# Side-chain replacements in a nanobody against biotin carboxyl carrier protein

The starting design is a nanobody (VHH) modelled against the biotin carboxyl carrier protein of acetyl-CoA carboxylase from Bacillota. All structures and binding effects described here are computed, not measured.

Target sequence: MLNTAEIIEIIKAVDQSSIQHFELEQASIRLTINKQAATVRQLPEATEAKPESLPARADDLPKREQTVQPAPEQEALQEIVAPMLGTFYAAAEPGGEPLVKVGQTVTAGTVVCVLEAMKLFNEIAAGVDGEIVDVLVSNEEFVEYGQPLFLVKRKP

Starting design: EVQLVESGGGVVQPGGSLRLSCAASGFTLPIPREYWYRQAAGIERELIASIDDGGRTKYVKSVKGRFTISRDNSENTMYLQMNSLRAEDTGLYYCAKIALSYGSYIQNGRELTLYWGQGTLVTVSS

Numbering runs sequentially along each chain, without an antibody scheme. The binder's CDR3 and adjoining framework lie alongside a target strand, with Arg110, Leu112, Leu114 and Trp116 pairing backbone to backbone with target Glu79, Leu77, Glu75 and Glu73. Binder Arg33, Tyr35 and Lys58 gather around target Asp134. Each round modifies the working design, the best variant so far.

## Round 1: p.Arg33Tyr

In CDR1, Arg33 forms a salt bridge with target Asp134 and rests against Leu136. Tyrosine here enhances predicted binding and is kept.

Tyr33 hydrogen-bonds to target Glu79 and lies against Leu136 and Leu151. A ring with a polar tip probably suits this hydrophobic patch bordered by an acid.

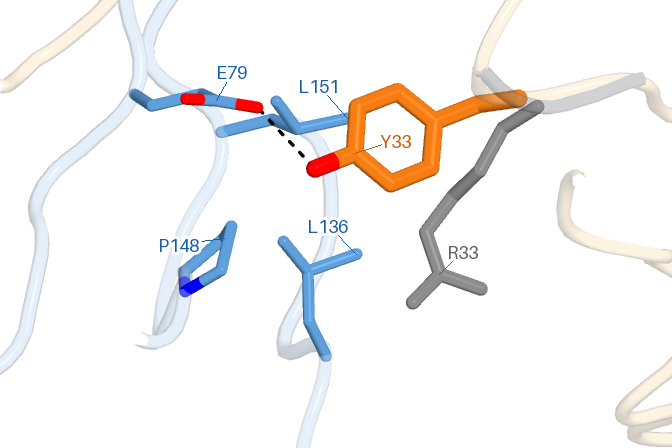
The p.Arg33Tyr site, with the old side chain gray, the new one orange, and target Glu79, Leu136, Pro148 and Leu151 blue. The close-ups each come from a single predicted structure, whose polar contacts are dashed; the description keeps to bonds found in a majority of the models.

## Round 2: p.Asn108Gly + p.Glu111Ser

In CDR3, Asn108 grazes target Val81 and Tyr145, while Glu111 pairs with target Arg154. The binder bearing both replacements is predicted to outperform the working design and takes its place.

Gly108 still grazes target Val81. Ser111 hydrogen-bonds to target Gln78, as do the backbones of binder Gly109 and Arg110. These bonds may outweigh the lost salt bridge, though neither replacement can be credited alone.

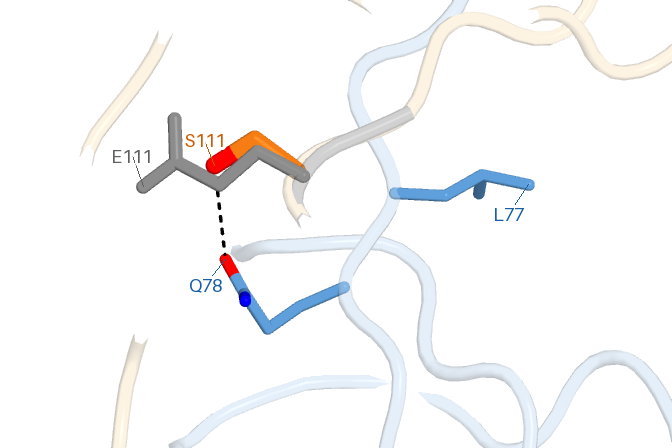
The p.Glu111Ser site with target Leu77 and Gln78.

## Round 3: p.Tyr35Phe

Tyr35 in CDR1 leans on target Asp134 and hydrogen-bonds to it. The computed verdict on phenylalanine is strongly detrimental, so tyrosine stays.

Phe35 makes no lasting contact and the binder shifts. Its Lys58 releases target Asp134 and Val135, and its Arg56 loses a salt bridge to target Glu141. The missing hydroxyl likely helped anchor this region.

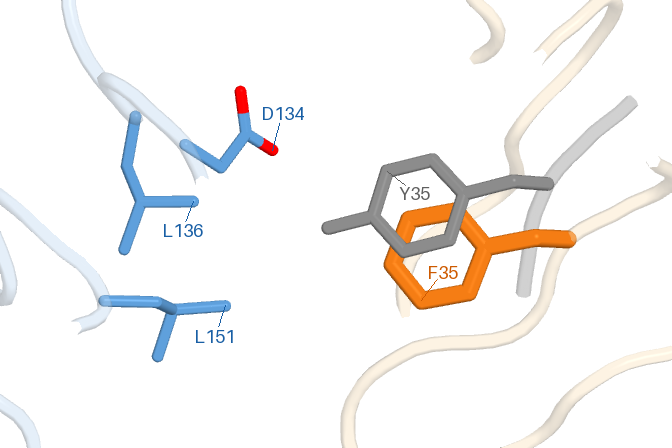
The p.Tyr35Phe site with target Asp134, Leu136 and Leu151.

## Round 4: p.Ser111Asn

Here asparagine replaces Ser111, a hydrogen-bond partner of target Gln78. Predicted binding is diminished, and serine is retained.

Asn111 only brushes target Leu77 and Arg154. The pose moves, separating binder Arg110 from target Gln78 and binder Arg56 from target Glu141. Serine's short side chain seems better placed for bonding here.

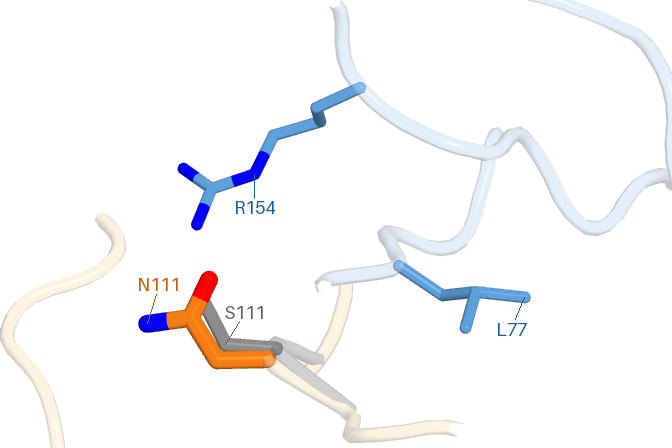
The p.Ser111Asn site with target Leu77 and Arg154.

## Round 5: p.Gly109Gln

Gly109 in CDR3 bonds to target Gln78 through its backbone. The glutamine variant is predicted to fall far below the working design and is dropped.

Gln109 touches and hydrogen-bonds to target Gln78, but binder Ile106 and Arg110 lose their hold on that residue. In the shifted pose, framework Arg45 also loses its salt bridge to target Glu73. A side chain here may crowd the loop.

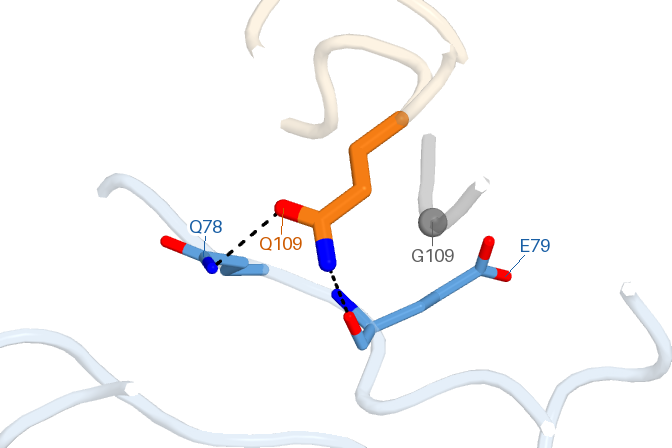
The p.Gly109Gln site with target Gln78 and Glu79.

## Round 6: p.Tyr33Phe

Tyr33 bonds to target Glu79 and covers Leu136 and Leu151. Phenylalanine is computed to be highly detrimental and is not kept.

The variant cannot be placed reliably, so its contacts are unknown. Since only the hydroxyl is removed, its bond to target Glu79 probably matters.

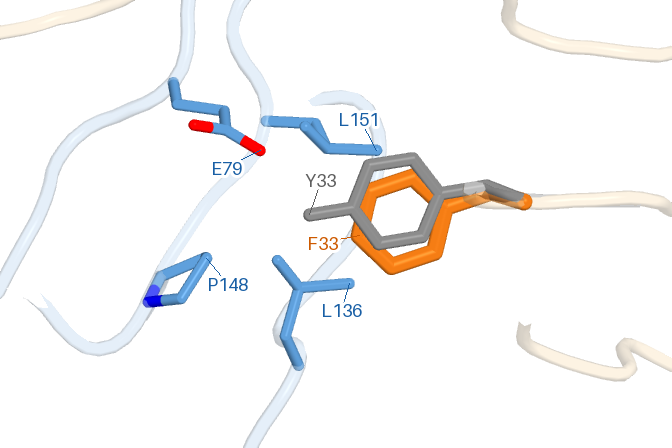
The p.Tyr33Phe variant overlaid on the earlier pose, with target Glu79, Leu136 and Leu151.

## Round 7: p.Arg110Lys

Arg110 in CDR3 bonds through its backbone to target Gln78 and Glu79, and forms a salt bridge with the latter. Lysine weakens predicted binding, so arginine stays.

Lys110 preserves the backbone bonds and packing but not the salt bridge, and binder Tyr33 also loses its bond to target Glu79. Arginine's reach and broad guanidinium group apparently matter beyond charge alone.

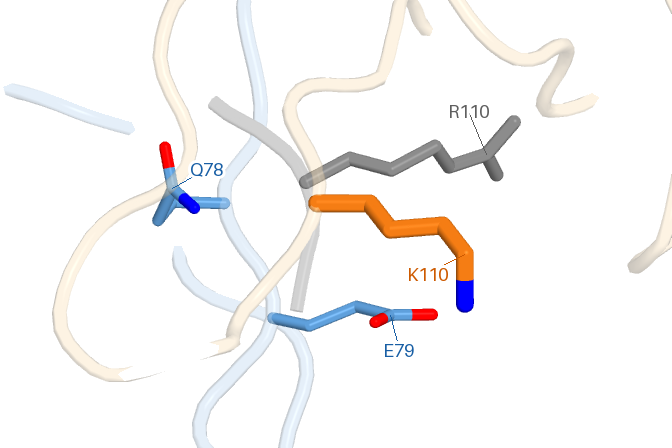
The p.Arg110Lys site with target Gln78 and Glu79.

## Round 8: p.Lys58Phe + p.Tyr115Ser

Lys58 in CDR2 pairs with target Asp134 and bonds to the Val135 backbone, while Tyr115 in CDR3 rests on target Gln74. The double variant underperforms the working design in the prediction and is set aside.

Phe58 finds no stable partner, while Ser115 hydrogen-bonds to target Gln74. The binder moves, its Arg45 and Trp116 lose bonds to target Glu73, and Trp116 loses another to target Glu75. Either replacement could be responsible.

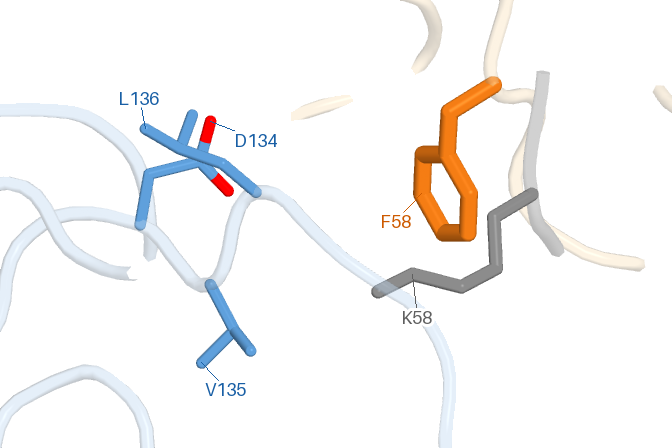
The p.Lys58Phe site with target Asp134, Val135 and Leu136.

## Round 9: p.Lys58Ile

Lys58, the partner of target Asp134 and Val135, now changes alone. Isoleucine is predicted to be strongly detrimental, and lysine remains.

Ile58 holds no steady contact. As the pose changes, binder Tyr35 stops resting on target Asp134 and binder Arg56 parts from target Glu141. A hydrocarbon cannot supply lysine's polar bonds, which likely explains the loss.

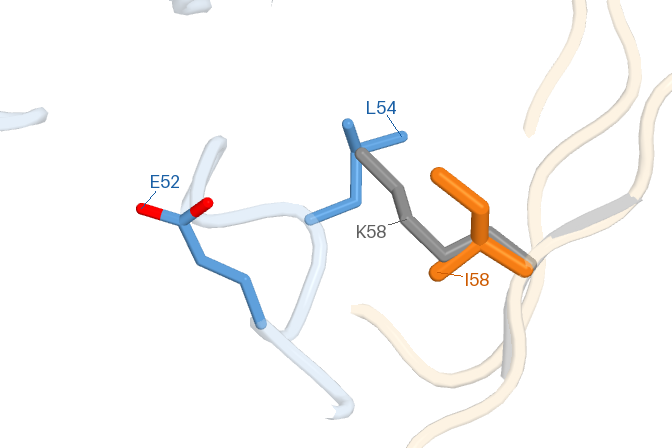
The p.Lys58Ile site in the new pose, with target Glu52 and Leu54.

## Round 10: p.Arg110His

Histidine is examined in place of Arg110, which engages target Gln78 and Glu79. Predicted binding is greatly diminished, and the working design stands.

No dependable pose emerges. Histidine is shorter and mostly uncharged, so it probably cannot reproduce the salt bridge.

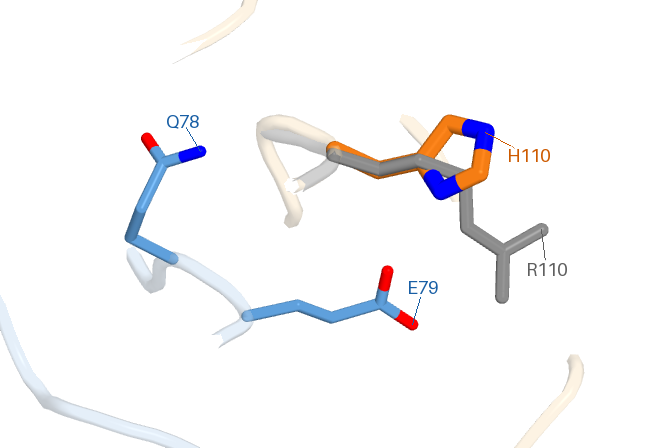
The p.Arg110His variant overlaid on the earlier pose, with target Gln78 and Glu79.

## Round 11: p.Gln107Tyr

Gln107 in CDR3 lightly touches target Val81, Ala126 and Gly127. The binder bearing tyrosine is predicted to trail the working design and is discarded.

Tyr107 skims target Gly127, the pose shifts, and binder Arg45 disengages from target Glu73. The faint local contacts do not explain why.

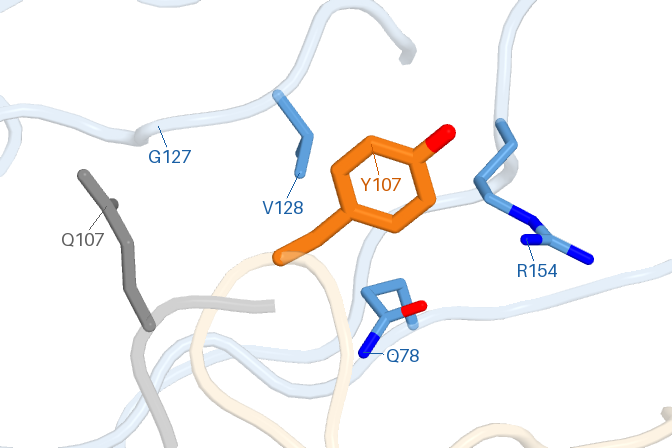
The p.Gln107Tyr site with target Gln78, Gly127, Val128 and Arg154.

## Round 12: p.Gly108Pro + p.Gly109Asp

Gly108 grazes target Val81, and the backbone of binder Gly109 bonds to target Gln78. The computed verdict on the pair is severely detrimental, so both glycines stay.

There is no trustworthy pose to inspect. Proline may restrict the loop, and aspartate adds negative charge near an acidic surface, but their effects cannot be separated.

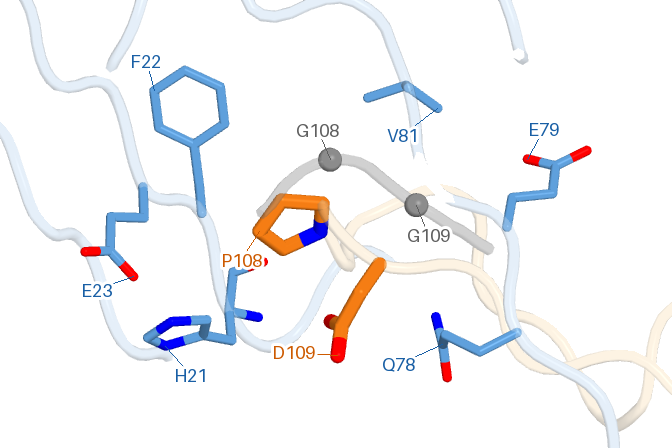
The p.Gly108Pro + p.Gly109Asp variant overlaid on the earlier pose, with target residues including Gln78, Glu79 and Val81.

## Round 13: p.Tyr35Arg

Here arginine replaces Tyr35, which touches and hydrogen-bonds to target Asp134. Predicted binding is enhanced, and this variant becomes the working design.

Arg35 still lies against target Asp134 and now forms a salt bridge with it. Together with the phenylalanine result, this suggests that the position needs a hydrogen-bond donor, preferably a charged one, more than a ring.

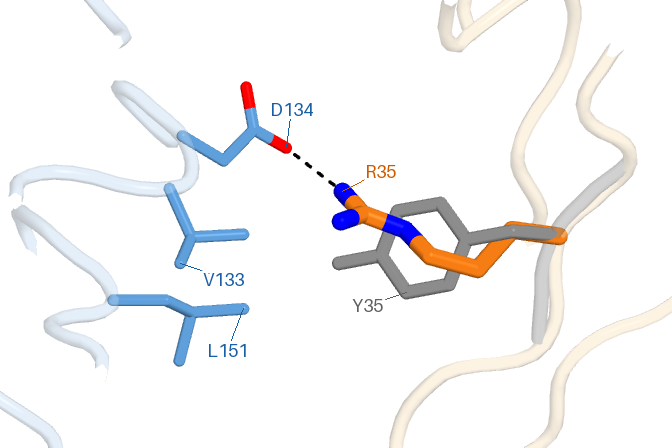
The p.Tyr35Arg site with target Val133, Asp134 and Leu151.

## Round 14: p.Tyr33Val

Tyr33 spans target Glu79, Leu136 and Leu151. The valine variant is predicted to perform far worse than the working design, so tyrosine is retained.

Val33 makes no persistent contact, the binder shifts, and its Arg56 loses target Glu141. Valine is probably too short to reach the leucines, and its side chain cannot hydrogen-bond.

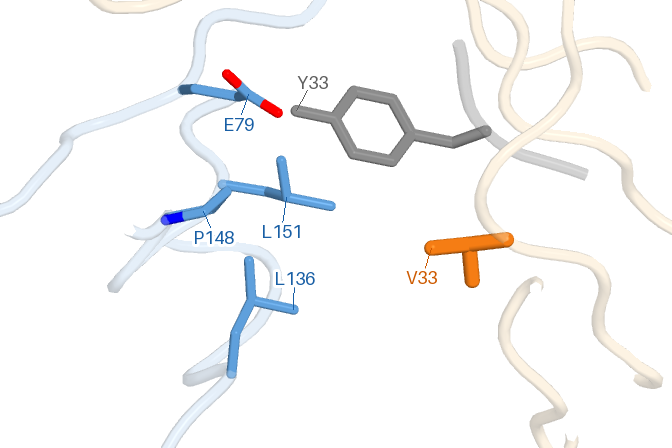
The p.Tyr33Val site with target Glu79, Leu136, Pro148 and Leu151.

## Round 15: p.Ile98Ala + p.Gln107Asn

In CDR3, Ile98 sits against target Leu77, while Gln107 brushes target Val81, Ala126 and Gly127. The pair is computed to be roughly inconsequential and is not adopted.

Ala98 scarcely reaches target Leu77, and Asn107 skims target Val81 and Gly127. The pose moves and binder Trp116 loses its hydrogen bond to target Glu75. These contacts may be dispensable, or the replacements may offset each other.

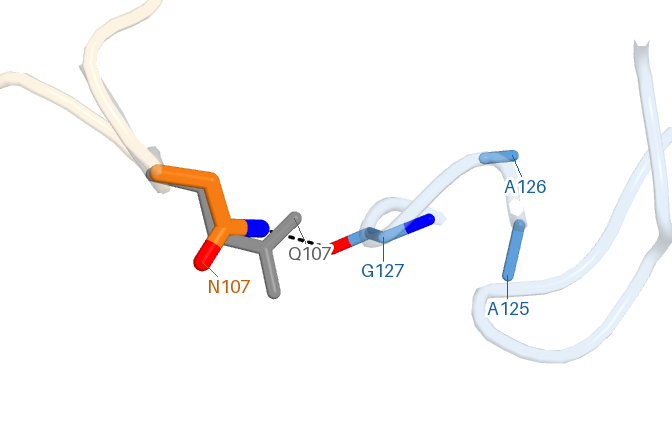
The p.Gln107Asn site with target Ala125, Ala126 and Gly127.

## The resulting design: p.Arg33Tyr + p.Tyr35Arg + p.Asn108Gly + p.Glu111Ser

The best variant is that of round 13. Its predicted binding is far better than that of the start, and its interface is modelled with moderate confidence.

Final design: EVQLVESGGGVVQPGGSLRLSCAASGFTLPIPYERWYRQAAGIERELIASIDDGGRTKYVKSVKGRFTISRDNSENTMYLQMNSLRAEDTGLYYCAKIALSYGSYIQGGRSLTLYWGQGTLVTVSS

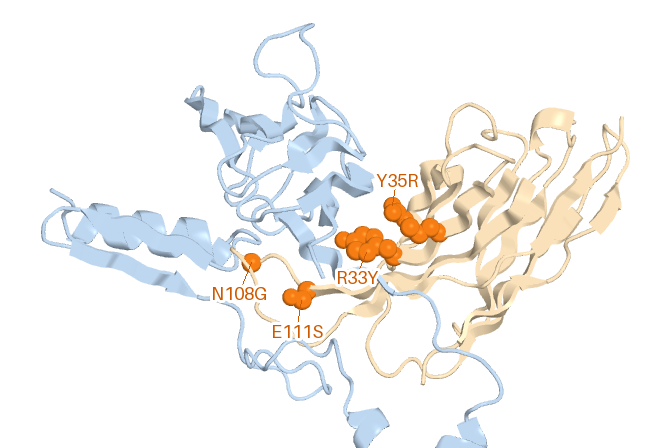
The final complex, with the target pale blue, the binder pale orange, and side chains that differ from the start as orange spheres.

## What this target wants from a binder

The predictions favor a binder that pairs its backbone with target Glu73 to Glu79 and gives the target's acids well-matched partners. At target Asp134, these are binder Arg35 and Lys58. At target Glu79, they are binder Arg110 and Tyr33, whose ring also covers target Leu136 and Leu151. Beside target Gln78, small binder residues are preferred, with glycine at 109 and serine at 111.

They disfavor purely hydrophobic side chains at binder positions 33, 35 and 58, lysine or histidine at 110, and added bulk at 107, 109 or 111. Even a conservative replacement is expected to weaken binding if it breaks a bond to one of those two acids and supplies nothing in return.